Student: Which surface of the target does this binder cover?

Tutor: A patch of loops and short helical stretches, with both hydrophobic and charged side chains, on a Spirochaetota thiol-disulfide isomerase/thioredoxin. All structures and outcomes here are computed by a prediction model, not measured.

Student: The target is: MNSFHEFDNLEDVKEFIKSGRMRLVYLSRPACGVCSAIKIKVLEIIGKYPELEGTYVNMDIIPESAGEFSIFTIPGIILYIDGKESIREARYVSIEQLEAQIDRFYHMIFD

The starting 71-residue minibinder is: NNEEYYDQLEEQAYEILAMLKSGKLSKEEAKNDMKIYFDFLEYLKKKGVDLKKYEKTKKILEAVYKKIKAQ

The predicted pose of the binder on its target:
């Protein structure tokens, strides 16, 4: 997977979350420079796991996402398993810890 | 709970300003966080959550944002 799915409305994001067993939501704004660098690293992780798909939520386009996902800082990263929130990380994301958590869940579900 | 979210937004805004003043956040990061807090505030208003607290919290966030810009 070389890119995030992108939607312009909250309802489609919610439908994406339900569309598979393991889904990642990445929330940020284009003006957040550090978010752009972290976004690339998260996409690299997603690419290692064929059944994991991700969406990028542009909070300038979907401002109600701040309240709907209870995001207080960016970047926000939420992993859903069977529609239920299983990982939540924000601002100071450890890429190593995130990848380890994703790897553990992925192999529990798909192995 | 409705009142808890407004109080939480106020507390987070003061923390952002404190982190900016101490050098733990950049001005860009602080402004980005405050944009999210304003969006969350407008979300609460749209949902009809405790509109009496909305105006107080809005004024606080605006005052904090002004201080952030002045840093």
């Amino acid at each position: 997977m070389n890119s995030f799915h992108e939607f312009d409305n909250l309802e489609d994001v919610k439908e994406f979350i339900k569309s598979g067993r393991m889904r990642l939501v990445y929330l940020s704004r284009p003006a957040c420079g550090v978010c752009s660098a972290i976004k690339i690293k998260v996409l690299e992780i997603i690419g290692k796991y064929p059944e994991l798909e991700g969406t990028y939520v542009n909070m300038d386009i979907i401002p109600e996402s701040a309240g709907e996902f209870s995001i207080f800082t960016i970047p926000g990263i939420i992993l859903y398993i069977d529609g239920k929130e299983s990982i939540r990380e924000a601002r100071y994301v450890s890429i190593e810890q995130l990848e380890a958590q994703i790897d553990r869940f992925y192999h529990m579900i798909f192995d | 709970n409705n009142e808890e979210y407004y109080d939480q937004l106020e507390e987070q805004a003061y923390e952002i300003l404190a982190m900016l003043k101490s050098g733990k956040l950049s001005k860009e990061e602080a402004k980005n966080d405050m944009k999210i807090y304003f969006d969350f505030l407008e979300y609460l208003k749209k949902k009809g959550v405790d509109l009496k607290k909305y105006e107080k919290t809005k004024k606080i966030l605006e005052a904090v944002y002004k201080k952030i810009k002045a840093q």

Tutor: That is our first reference, meaning the best design so far. Positions will refer to the binder, and names like F72 to the target.

Student: Take Y to V at position 37, F to W at 40 and K to N at 47, in helix 2. The tyrosine packs against F72 and hydrogen-bonds to its backbone, the phenylalanine covers A66, G67, S70 and F72, and the lysine lacks a steady partner. What affinity change is expected?

Tutor: A large decrease. No reliable binding arrangement emerges, perhaps because both aromatic contacts are disturbed.

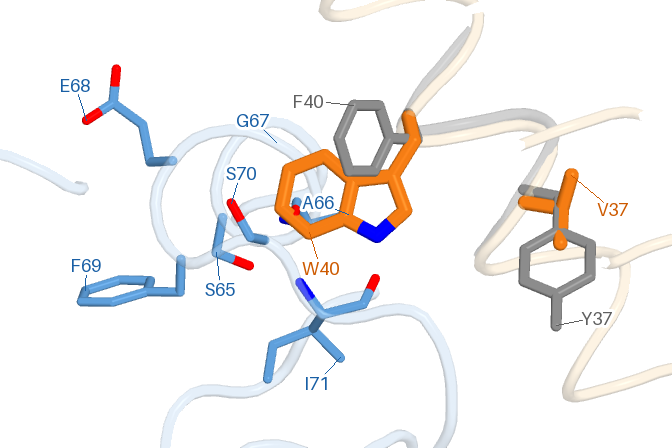
Y to V at position 37 and F to W at 40, overlaid on the earlier pose near A66, G67 and S70, with old side chains gray, new ones orange and target residues blue. Dashes in these pictures mark polar contacts in a single prediction; some don't hold up in repeat predictions, and the text doesn't count them.

Student: Position 36 touches M59, F72 and I74. Does I to V there help or hurt?

Tutor: It hurts predicted binding, and placement becomes uncertain. In this background, the shorter side chain may sacrifice hydrophobic packing.

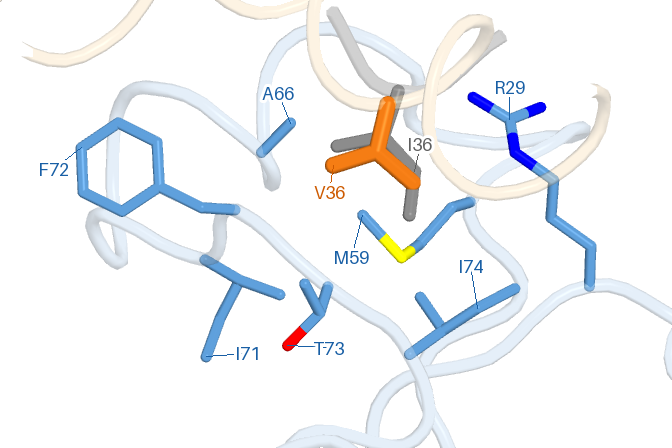
I to V at position 36, near M59, F72 and I74.

Student: Position 35 lies against R29, while 43 covers E64, G67 and E68, hydrogen-bonding to E68. Would K to Q at position 35 with Y to W at 43 be a gain or a loss?

Tutor: A predicted gain, making this the reference. Both keep those contacts, and lysine 47 gains a salt bridge to E68. Removing positive charge beside R29 may help, as may the broader ring.

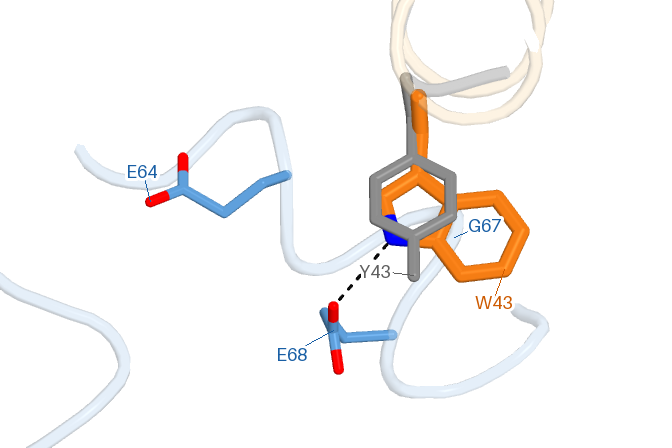
Y to W at position 43, near E64, G67 and E68.

Student: How is binding affected by I to D at position 16, D to Y at 33 and W to S at 43? The isoleucine grazes R91, the aspartate bonds to T73 and R91, and the tryptophan covers E64, G67 and E68.

Tutor: Very negatively, in the model, with no dependable docking. Losing a salt bridge and a large ring could both matter.

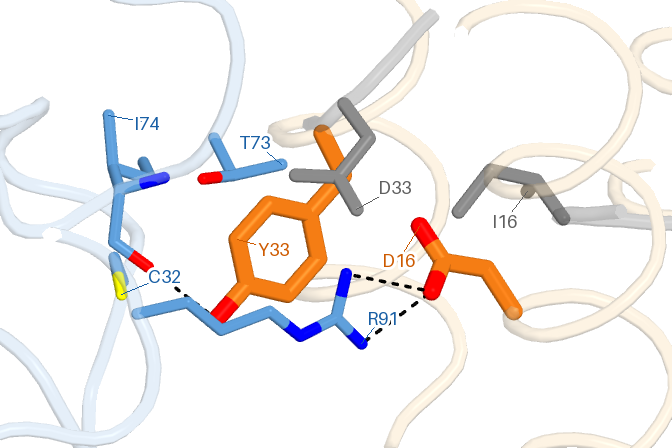
D to Y at position 33 and I to D at 16, near T73 and R91.

Student: In helix 1, positions 5 and 8 touch F72, and 5 hydrogen-bonds to S70. What would you anticipate from Y to D at position 5 with Q to L at 8?

Tutor: A steep predicted decline. The binder finds no clear placement, possibly because packing around F72 suffers.

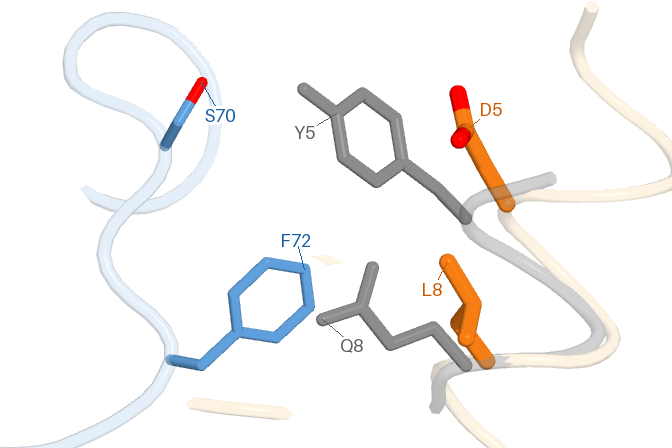
Y to D at position 5 and Q to L at 8, overlaid on the earlier pose near S70 and F72.

Student: I only have budget for improvements. Does L to F at position 25, a loop residue brushing R91, qualify alongside W to D at 43, over E64 and E68?

Tutor: It doesn't; predicted binding drops sharply. The arrangement is uncertain, but those glutamates would plausibly repel aspartate.

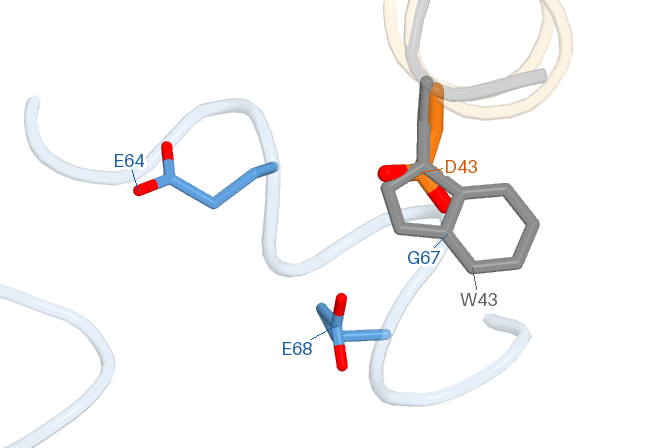
W to D at position 43, overlaid on the earlier pose near E64 and E68.

Student: What affinity change is expected from Y to F at position 5, N to S at 32 and W to Y at 43? Position 5 meets S70 and F72, 32 hydrogen-bonds to R29 and A31, and 43 covers the glutamates.

Tutor: A large decrease, without a trustworthy pose. Lost hydrogen bonds may contribute, though no substitution is isolated.

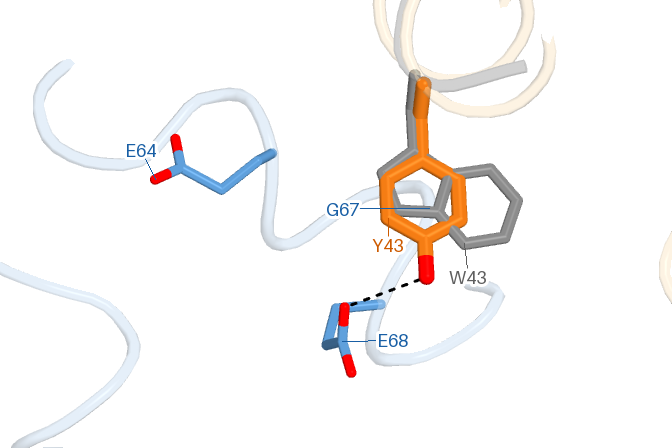
W to Y at position 43, near E64, G67 and E68.

Student: Do Q to Y at position 8, I to Y at 16 and W to H at 43 help or hurt? The originals touch F72, graze R91 and cover the glutamates, respectively.

Tutor: They badly hurt predicted binding and leave docking unresolved. Added bulk in helix 1 or the smaller ring at 43 could be responsible.

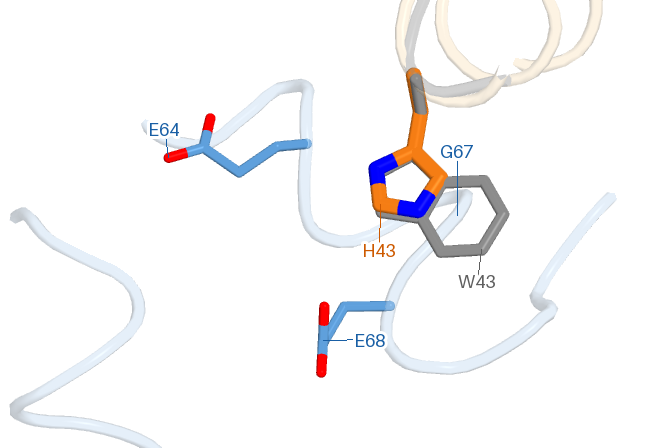
W to H at position 43, near E64, G67 and E68.

Student: Would D to N at position 39, which rests against P63 from helix 2, be a gain or a loss?

Tutor: A large predicted gain, and our new reference. Asparagine hydrogen-bonds to D60, while tyrosine 5 switches its bond from S70 to the G67 backbone. A neutral hydrogen-bond donor probably suits acidic D60 better than another negative charge.

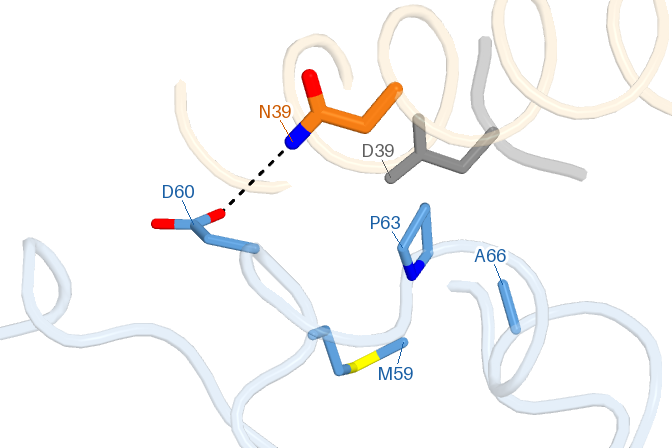
D to N at position 39, near D60 and P63.

Student: How is binding affected by S to A at position 22, in helix 1 without lasting target contact?

Tutor: It isn't, really, in the prediction. Alanine finds no partner either, and the reference stays.

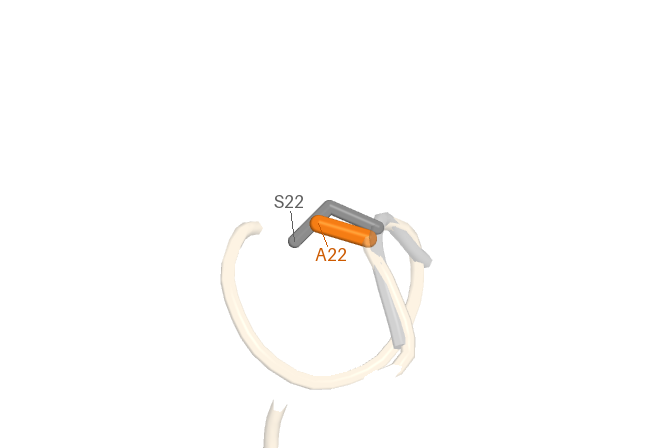
S to A at position 22, with no target residue nearby.

Student: What would you anticipate from N to H at position 32 with K to M at 53? The asparagine bonds to R29 and touches C32 and I74; the lysine, in helix 3, has no steady contact.

Tutor: A large predicted decline. Histidine keeps R29 and C32 but trades I74 for A31, and tyrosine 5 loses its backbone bond. These shifts don't clearly explain so large a drop.

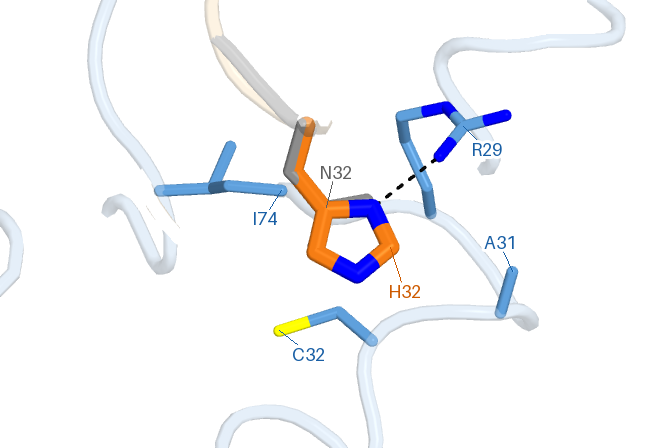
N to H at position 32, near R29, A31, C32 and I74.

Student: Does Y to F at position 5, with Q to K at 12 and I to V at 36, qualify for my budget? Position 5 contacts G67 and F72, 12 touches F72, and 36 meets R29, M59 and I74.

Tutor: It qualifies; predicted binding rises greatly, and this becomes the reference. Phenylalanine gives up a hydrogen bond but adds A66, the other two keep their partners, and asparagine 2 bonds to the E68 backbone. Valine alone hurt earlier, so its effect may depend on context or be outweighed here.

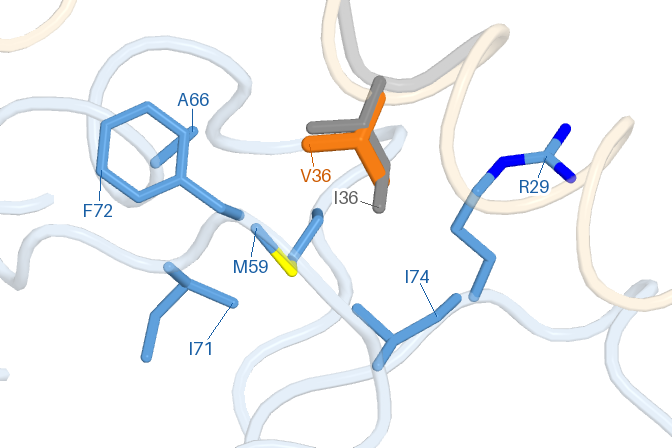
I to V at position 36, near R29, M59 and I74.

Student: What affinity change is expected from F to I at position 5, against A66, G67 and F72, with L to F at 25, against R91?

Tutor: A large decrease. Position 25 retains R91, but isoleucine only skims F72, suggesting that the ring's reach matters at 5.

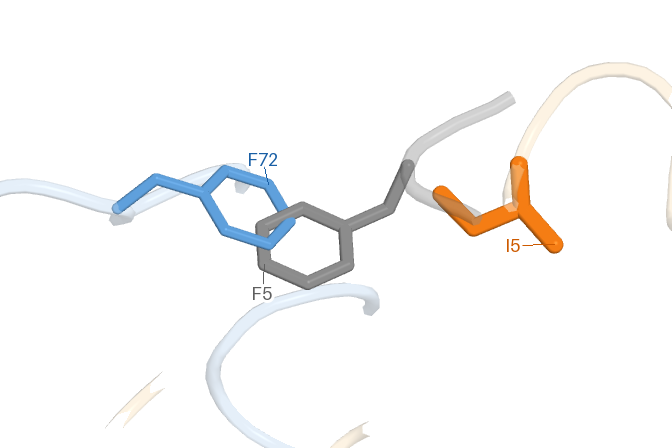
F to I at position 5, near F72, with the old binder overlaid on the new pose.

Student: Does N to S at position 1 with Y to D at 37 help or hurt? The asparagine brushes G67 and S70; the tyrosine holds F72.

Tutor: It hurts severely in the prediction, leaving no convincing pose. Aspartate probably cannot replace the ring's packing.

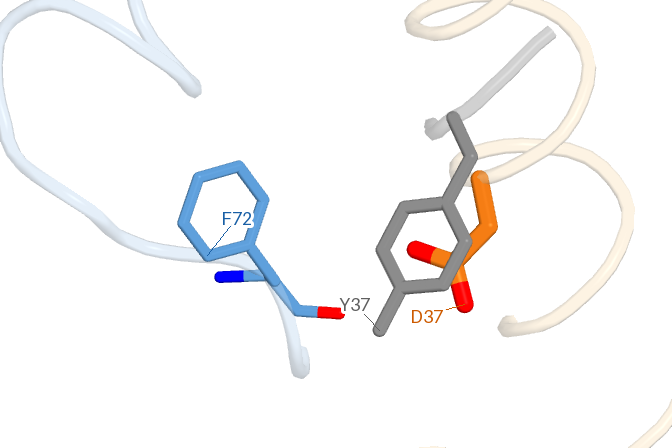
Y to D at position 37, near F72.

Student: Would E to G at position 29, against R91, with Y to L at 37, against F72, be a gain or a loss?

Tutor: A predicted loss. Glycine loses R91, and leucine touches F72 without the backbone bond. Either could matter, and glycine may also loosen helix 2.

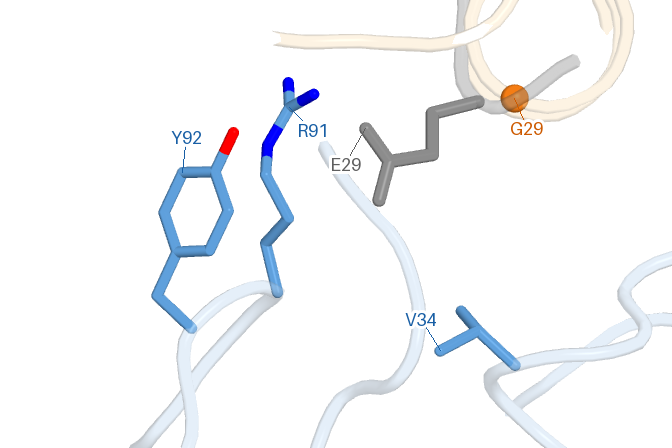
E to G at position 29, near V34, R91 and Y92.

Student: How is binding affected by N to L at position 1, D to S at 33 and Y to N at 37? Position 1 grazes G67 and S70, 33 bonds to T73, I74 and R91, and 37 holds F72.

Tutor: Negatively, as modelled. Leucine has no steady partner, and asparagine preserves both F72 interactions. Serine keeps the I74 backbone bond but loses the T73 hydrogen bond and R91 salt bridge, a plausible cost.

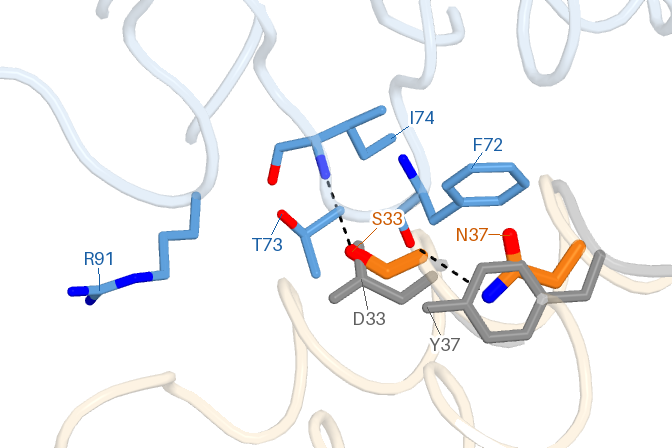
D to S at position 33 and Y to N at 37, near F72, T73, I74 and R91.

Student: Does K to W at position 12, against F72, qualify for my budget with V to M at 36, against R29, M59 and I74?

Tutor: It doesn't; predicted binding falls steeply. Tryptophan keeps F72, methionine trades R29 for F72, and positions 2, 5 and 8 lose contacts. The extra bulk may displace helix 1.

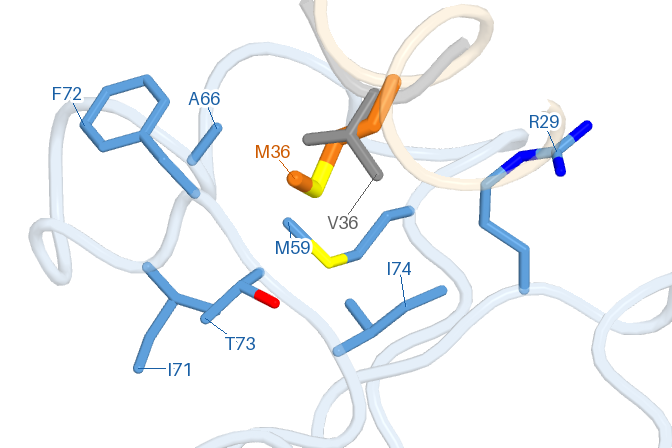
V to M at position 36, near R29, M59, F72 and I74.

Student: Which design comes out best overall?

Tutor: The one carrying Y to F at position 5, Q to K at 12, K to Q at 35, I to V at 36, D to N at 39 and Y to W at 43. It is predicted to bind far better than the start: NNEEFYDQLEEKAYEILAMLKSGKLSKEEAKNDMQVYFNFLEWLKKKGVDLKKYEKTKKILEAVYKKIKAQ

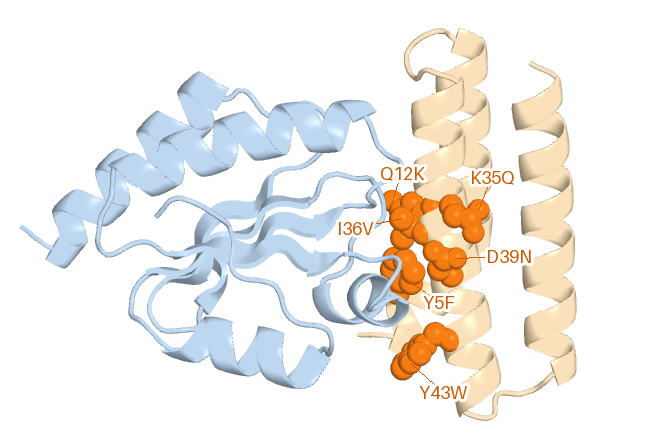
The final complex, with the target pale blue, the binder pale orange and substituted side chains as orange spheres.

Student: What does this target want from a binder?

Tutor: The predictions favor an interface carried by helix 2, with aromatics at 37 against F72, at 40 over A66 and G67, and at 43 against P63 and E64. Phenylalanine 5 supports it from helix 1, and a compact hydrophobic residue at 36 meets M59 and I74. They also favor aspartate at 33 for R91, and neutral amides at 32 and 35 beside R29 and at 39 beside D60, that last being the only gain traced to a single substitution.

They argue against negative charge at 39 or 43, losing the rings at 5 or 37, shrinking tryptophan 43, and adding bulk at 12, 32 or 36, though most of those warnings come from combined substitutions.